# Shaping a nanobody against a fungal Arf GTPase activating protein

The target is a fungal Arf GTPase activating protein, possibly just one domain of it. The site centers on a cysteine-bearing loop, flanked by short stretches of helix and a second, more polar loop.

Target sequence: MSNKELTKQEITDVFKKLKAARRENKACFDCGAKNPTWSSVTFGVYLCLDCSAVHRNMGVHITFESNRSVVLDSWTVDQLRIMKVSGNANAAEWFRAHGTGNYKDAKAKYTSSAGVKYRVRIKRLCVGVS

Starting nanobody: QVQLQESGGGLVQPGGSLRLSCAASGFTFSSYSMRWYRQAPGEEREFVAFIHSSGGLINYADSVKGRFTISRDNGKNTLYLQMNSLKPEDTAVYFCVAVFGIGDESWGQGTQVTVSS

Computed backbone of the complex, before any changes:
Amino acid sequence: MSNKELTKQEITDVFKKLKAARRENKACFDCGAKNPTWSSVTFGVYLCLDCSAVHRNMGVHITFESNRSVVLDSWTVDQLRIMKVSGNANAAEWFRAHGTGNYKDAKAKYTSSAGVKYRVRIKRLCVGVS
Amino acid sequence: QVQLQESGGGLVQPGGSLRLSCAASGFTFSSYSMRWYRQAPGEEREFVAFIHSSGGLINYADSVKGRFTISRDNGKNTLYLQMNSLKPEDTAVYFCVAVFGIGDESWGQGTQVTVSS
């Protein structure tokens, strides 16, 4: 049930609501570029096309479920729950509070202790959302 | 430690040109997007230009399009802003900004640009 795929209209409506509710979701989490159309489902953040490609190149343990186009791809309810409980603002606050900052590159950031713990945290928060 | 050092500012007449540079150290420059911001006295900081780490995306504020060109040299860890057809309203302190993520930015100390006849 939680892995049921939604129609394209249902997906569009969910993302319109998520982006209207939080202005941070209207900019790329990594670079701040306006109007991101991609996401990392692993971290529940919105990304521009170019930063999505950087994430795709980081390695298998981070990337293969995560890069989804908010306009072109299929989405399950569980994946949308990740986006709801995370989002750019919550992820940014987590890395501010638990990260070291000044990471050498994106891979260092997302494979850091803070990154690993955040993936676990947002999955746990999704269990609480039903 | 992240360091960003702007240079190339100065006094110039309207219609003139300046080229700003930003020397970067303490991080993998080629991995991160960079921005120029400016701040005139008594004003909020204003976005000027953006260049993605991949080189695939460049954006400008409407007020500078066609006059300013952002570029980067990853071999020299240096960000540039070529400013042509300068106007008095371009007078500001110009800041180099490295973007590590939303809410995770490093700012240089700025370089003054003054456009006055």
């Amino acid at each position: 049930m939680s892995n049921k795929e939604l129609t394209k209209q249902e997906i569009t409506d969910v993302f319109k609501k998520l982006k209207a509710a939080r202005r941070e979701n209207k900019a790329c989490f990594d670079c701040g570029a306006k109007n991101p159309t991609w996401s990392s489902v692993t971290f529940g953040v919105y990304l521009c096309l170019d930063c999505s490609a950087v994430h795709r190149n980081m390695g298998v343990h981070i990337t293969f479920e995560s890069n989804r186009s908010v306009v072109l791809d299929s989405w399950t309810v569980d994946q949308l729950r990740i986006m709801k409980v995370s989002g750019n603002a919550n992820a940014a606050e987590w890395f501010r509070a638990h990260g070291t900052g000044n990471y050498k590159d994106a891979k260092a950031k997302y494979t850091s202790s803070a990154g690993v713990k955040y993936r676990v945290r947002i999955k746990r928060l999704c269990v609480g959302v039903s | 430690q992240v360091q960003l050092q702007e240079s190339g500012g100065g006094l110039v007449q309207p219609g003139g040109s300046l080229r700003l540079s930003c020397a970067a150290s303490g991080f993998t420059f080629s991995s991160y997007s960079m921005r120029w911001y400016r701040q005139a006295p008594g004003e909020e900081r204003e976005f000027v230009a953006f260049i993605h780490s991949s080189g695939g995306l460049i954006n400008y504020a409407d007020s500078v399009k066609g006059r300013f060109t952002i570029s980067r040299d990853n071999g020299k860890n240096t960000l540039y802003l070529q400013m042509n057809s300068l106007k008095p309203e371009d007078t500001a302190v110009y800041f180099c900004v490295a973007v590590f993520g939303i809410g995770d930015e490093s700012w240089g100390q700025g370089t003054q640009v003054t456009v006055s006849s």

Numbering runs sequentially along each chain, without an antibody scheme. All structures and outcomes here come from a prediction model, so real binding may differ.

Each candidate is built on the best design so far, called the reference. The first reference is the starting nanobody, which the model cannot place confidently on the target.

## L57K

The first swap replaces L57 in the binder's CDR2, whose contacts are unknown without a reliable pose. Predicted affinity increases, and this becomes the reference. K57 grazes the target's A33 and D50, so its positive charge may complement the aspartate.

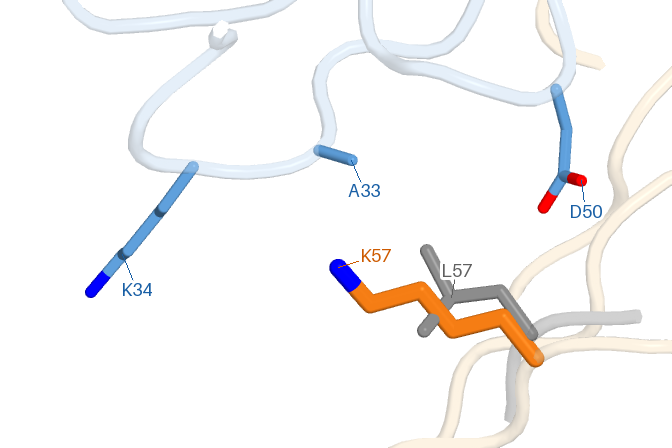
L57K near target A33, K34 and D50, with the old side chain gray, the new one orange and target residues blue. Only one of the repeated predictions is pictured each time, with dashes for its possible hydrogen bonds; the text goes by what most predictions agree on, which may be fewer bonds.

## R35P

Binder R35, in CDR1, hydrogen-bonds to the backbone of target C31 and G32. With proline here, the modelled interaction gets weaker and the pose becomes uncertain. Proline cannot donate those bonds and may also distort the strand.

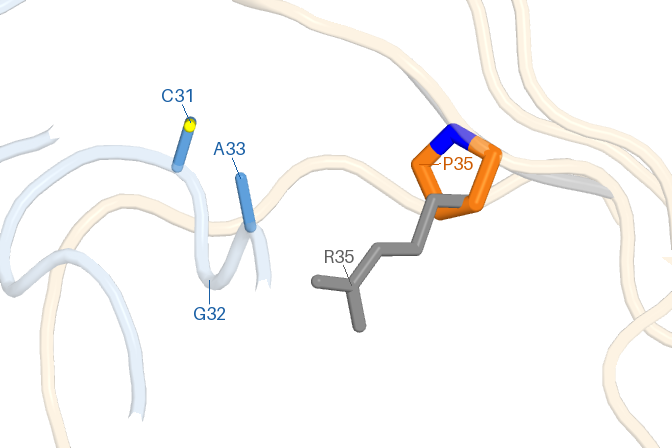
R35P laid onto the reference pose, beside target C31, G32 and A33.

## G103P

Binder G103, in CDR3, has no lasting contact with the target. The proline candidate ranks far worse and cannot be placed reliably. Lost contacts do not explain this; the loop may need a backbone shape that proline forbids.

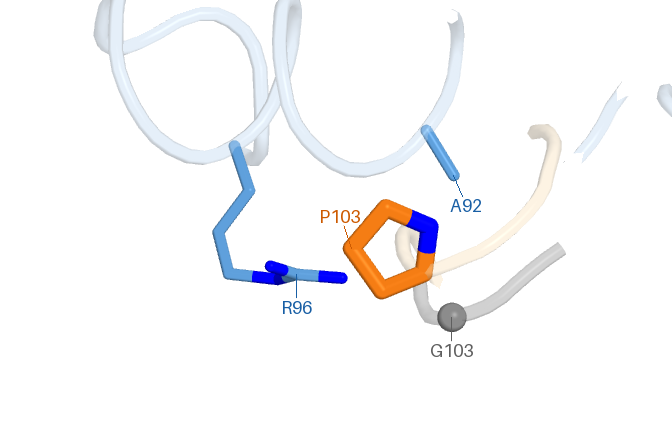
G103P with target A92 and R96.

## S33A, K57L, V99T and E105R

In the binder, S33 brushes target C31, V99 rests against it, K57 grazes target A33 and D50, and E105 has no stable contact. Predicted affinity falls sharply, and no clear pose remains. Undoing the lysine is a plausible cause, but the four swaps cannot be separated.

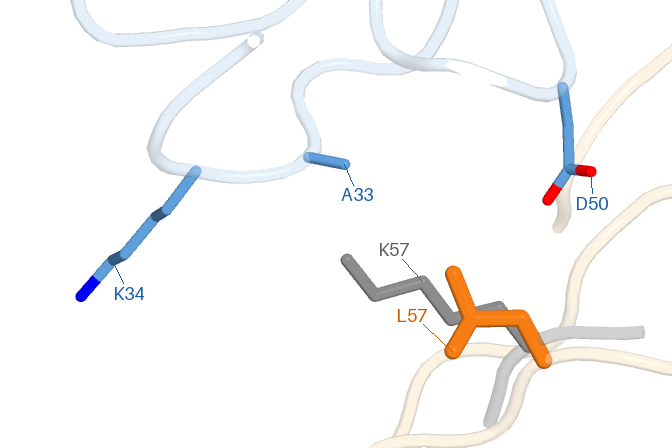
K57L laid onto the reference pose, near target A33, K34 and D50.

## F100L

The backbone of F100, in the binder's CDR3, hydrogen-bonds to target K109. Leucine is predicted to weaken binding greatly, leaving the docking unresolved. It could make the same backbone bond, so perhaps the ring matters for supporting the loop.

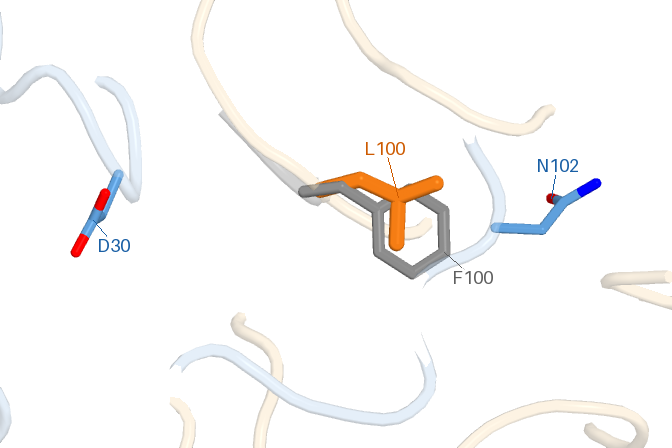
F100L with target D30 and N102.

## S33A, G56Y, V99F and I102T

Binder S33 and V99 both meet target C31, while G56 has no regular partner. Binder I102 lies against target C28, F29 and N88, and pairs backbones with F29. The modelled interaction gets stronger, and all four swaps enter the reference.

Binder A33 now nestles against target C31, and F99 spreads over D30, C31 and G32. T102 keeps the backbone pairing, adds a hydrogen bond to the F29 backbone, and touches F29 and A92. Y56 finds no consistent partner. Better coverage of the loop may help, though this candidate singles out no swap.

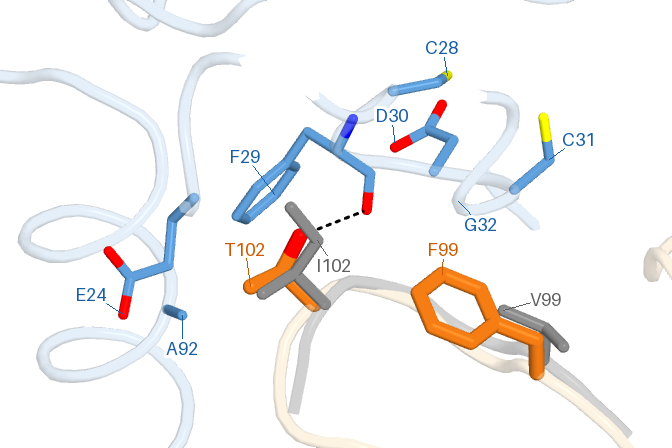
I102T and V99F with target E24, C28 through G32, and A92.

## S53M

Binder S53, in CDR2, makes no sustained contact. With methionine, predicted affinity rises substantially, giving a new reference. M53 reaches target C31 and C51, and its long, nonpolar side chain probably suits their sulfur-rich surface. The gain comes even though binder T102 loses its extra hydrogen bond.

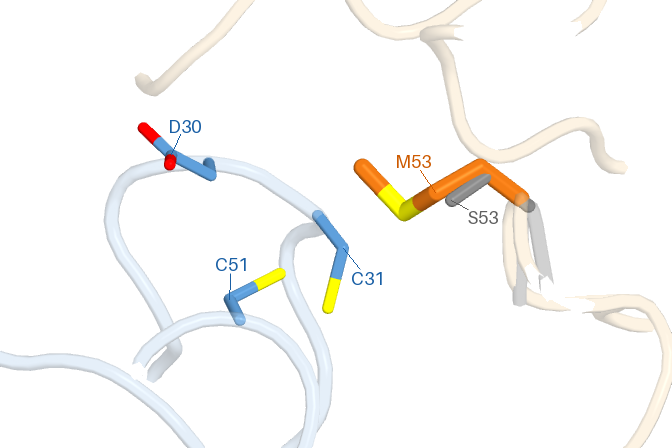
S53M with target D30, C31 and C51.

## G101E

G101, in the binder's CDR3, skims target F29, D30 and K109. Glutamate ranks far worse, with no dependable pose. There may be too little room for a side chain so close to the target.

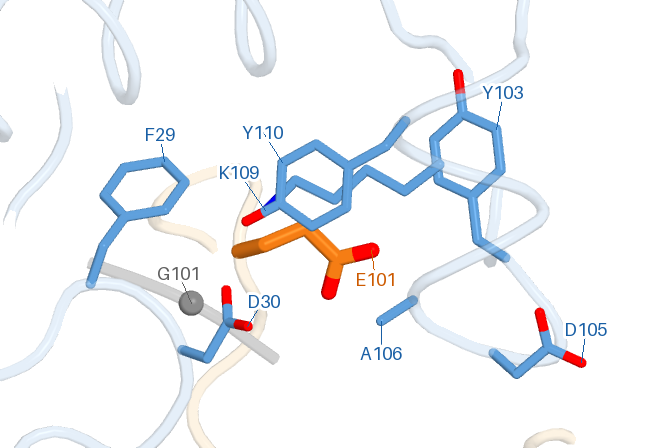
G101E laid onto the reference pose, among target residues including F29, D30 and K109.

## G101L

The same glycine, beside target F29, D30 and K109, now becomes leucine. Predicted affinity decreases steeply, and the model cannot settle the complex. Since an uncharged residue also fares badly, crowding or lost backbone freedom is a likelier cause than charge.

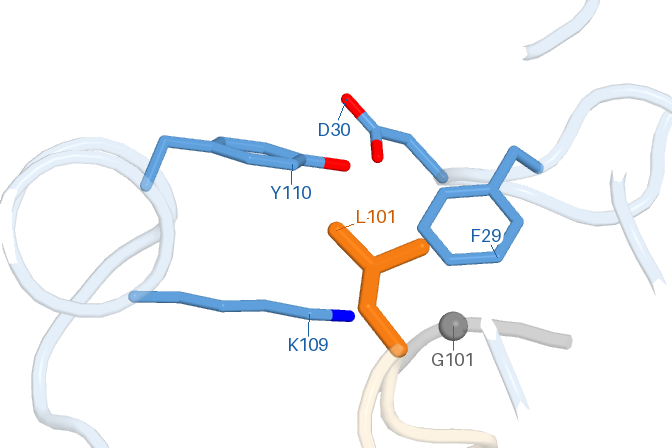
G101L laid onto the reference pose, with target F29, D30, K109 and Y110.

## Y32N

Binder Y32, in CDR1, hydrogen-bonds to the backbone of target Y103 and leans on K104. Asparagine is predicted to weaken binding. N32 only brushes target A106, apparently too short to replace the tyrosine. Binder T28 also shifts from target K104 to D105, while binder S31 and R35 lose their packing against target D105 and G32, respectively.

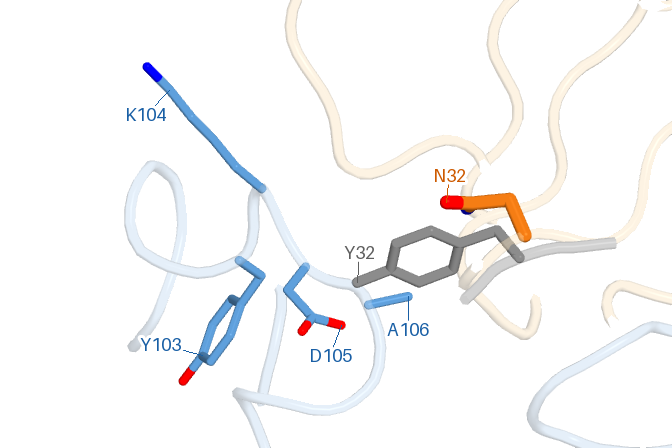
Y32N with target Y103 through A106.

## F50Y

Binder F50, in CDR2, sits against target C31. Adding a hydroxyl makes the modelled interaction much weaker. Y50 still meets C31, but binder T28 and R35 lose their packing against target K104 and G32. The hydroxyl may nudge the interface out of alignment, though the contacts hardly explain so large a drop.

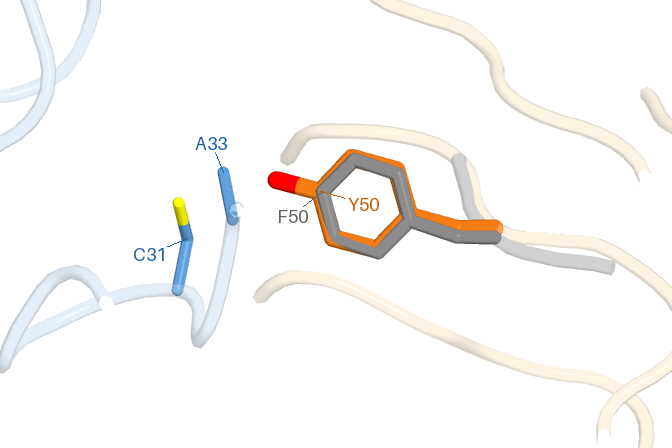
F50Y with target C31 and A33.

## F99V

Binder F99 covers target D30, C31 and G32. Restoring valine ranks far worse. V99 reaches only C31, and binder T28, R35 and M53 lose packing against target K104, G32 and C31, respectively. New contacts between binder Y32 and target A106 do not compensate. This reversal shows that F99 matters in the reference, probably because its broad ring seats the target loop.

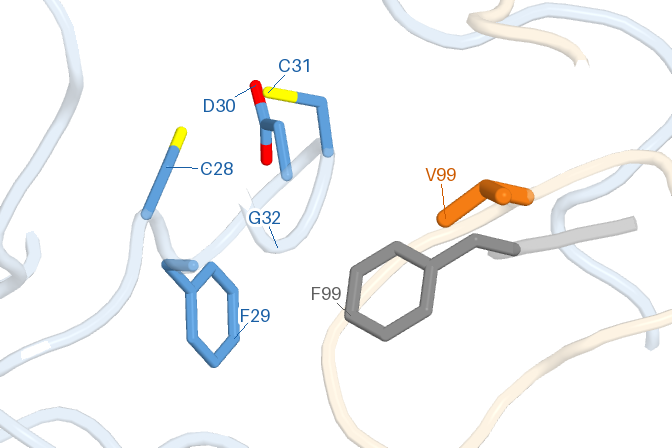
F99V with target C28 through G32.

## K57L

Binder K57 lightly touches target A33, C48 and D50. Returning it to leucine, this time alone, sends predicted affinity sharply down and leaves the pose in doubt. Attraction to D50 could explain why such a light contact matters.

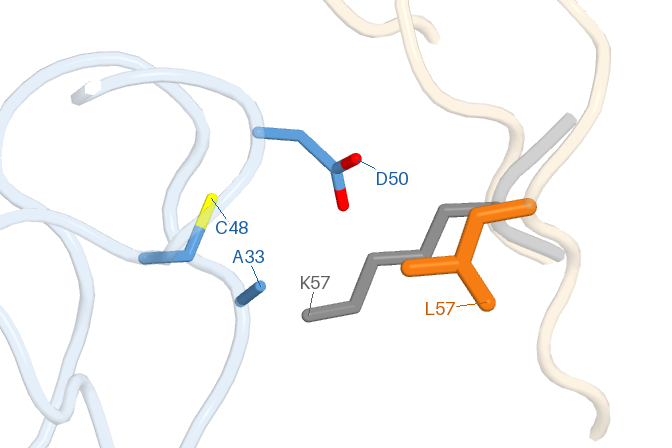
K57L laid onto the reference pose, near target A33, C48 and D50.

## F100P

Binder F100 now makes only glancing contact with target D30 and K109. The proline candidate ranks far worse and has no reliable placement. As with leucine, losing the ring may unsettle CDR3, and proline further restricts the backbone.

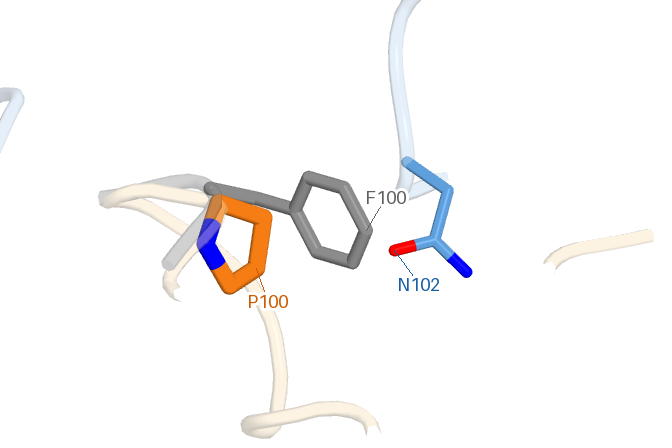
F100P with target N102.

## K57P

Proline replaces the binder lysine that borders target A33, C48 and D50. The modelled interaction weakens greatly, with no convincing pose. Both leucine and proline remove the positive charge, which fits a role for it near D50.

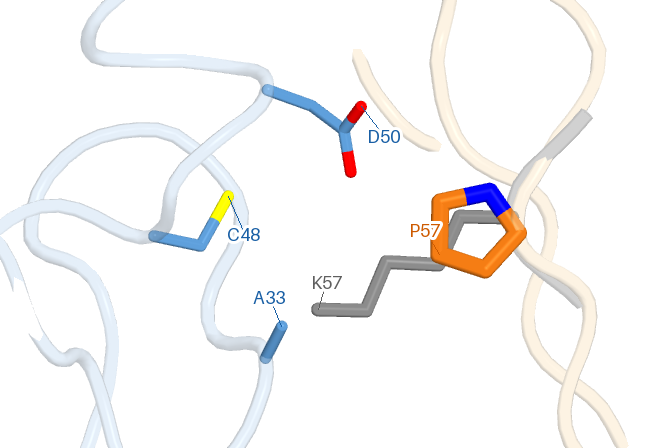
K57P laid onto the reference pose, near target A33, C48 and D50.

## S31N

Binder S31, in CDR1, tucks against target D105. With asparagine, predicted affinity falls a long way. N31 merely skims target D105 and A106, although binder Y32 gains a hydrogen bond to the A106 backbone and binder F50 reaches target A33. The larger side chain may spoil a close fit, but the contacts leave the size of the loss unexplained.

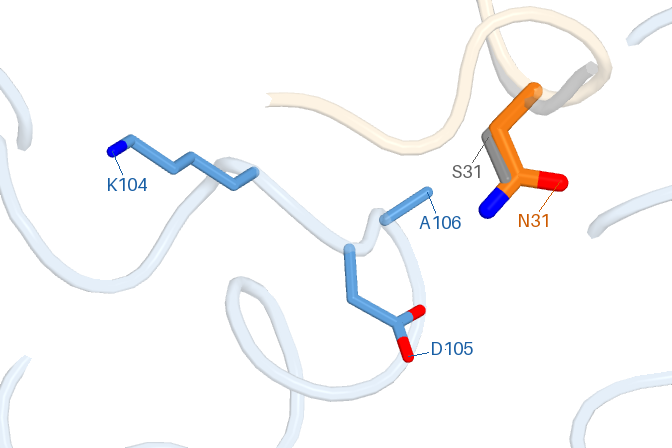
S31N with target K104, D105 and A106.

## G26D, F50H, H52E and F99S

Binder G26 has no persistent contact, but F50, H52 and F99 all meet target C31. H52 also touches target D50 and C51, and F99 covers D30 and G32. Together the swaps are predicted to weaken binding severely, and the pose is lost. Stripping rings from around C31 and placing an acid near D50 could both hurt, though no single swap can be blamed.

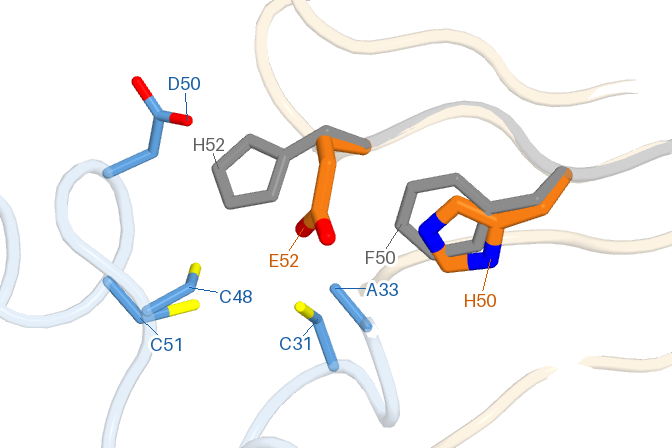
H52E and F50H laid onto the reference pose, with target C31, A33, C48, D50 and C51.

## G101W

Tryptophan replaces binder G101, next to target F29, D30 and K109. This candidate ranks far worse and cannot be docked with confidence. Acidic, aliphatic and aromatic replacements all fare alike, suggesting that the position needs glycine's small size or flexibility.

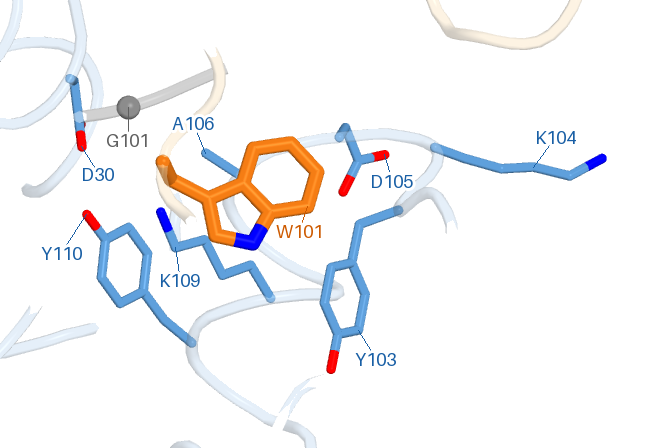
G101W laid onto the reference pose, among target residues including D30, Y103 and K109.

## The best design and what the target wants

The best design is the S53M candidate, which also carries S33A, G56Y, L57K, V99F and I102T. It ranks far better than the start, and its predicted interface is moderately confident.

Final sequence: QVQLQESGGGLVQPGGSLRLSCAASGFTFSSYAMRWYRQAPGEEREFVAFIHMSGYKINYADSVKGRFTISRDNGKNTLYLQMNSLKPEDTAVYFCVAFFGTGDESWGQGTQVTVSS

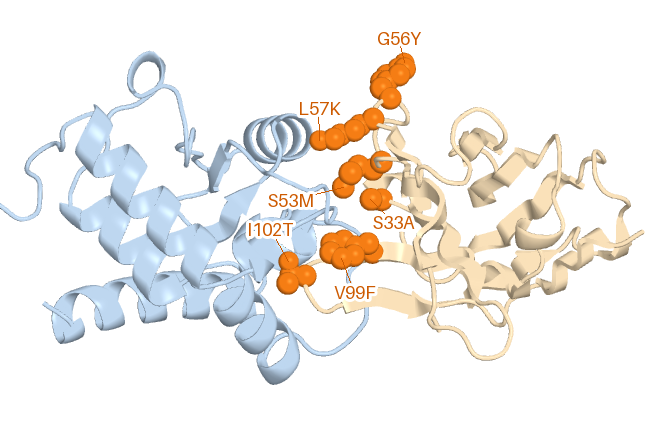
The final complex, with the target pale blue, the binder pale orange and side chains that differ from the start as orange spheres.

The predictions favor a largely nonpolar cradle around target C31, formed by binder A33, F50, H52, M53 and F99. Long methionine at 53 and broad phenylalanine at 99 have direct support, as does a ring without a hydroxyl at 50. Binder R35 adds hydrogen bonds to the target loop's backbone, and T102 pairs backbones with target F29.

At the edges, the model prefers lysine at binder position 57, near target D50. Along the target's Y103 to D105 loop, where binder T28 also bonds, it favors a small serine at binder 31 and a far-reaching tyrosine at 32.

In CDR3, the predictions favor keeping F100, G101 and G103. They argue against bulk at binder 101, smaller side chains at 32 or 99, loss of the charge at 57, and proline at 35, 57, 100 or 103.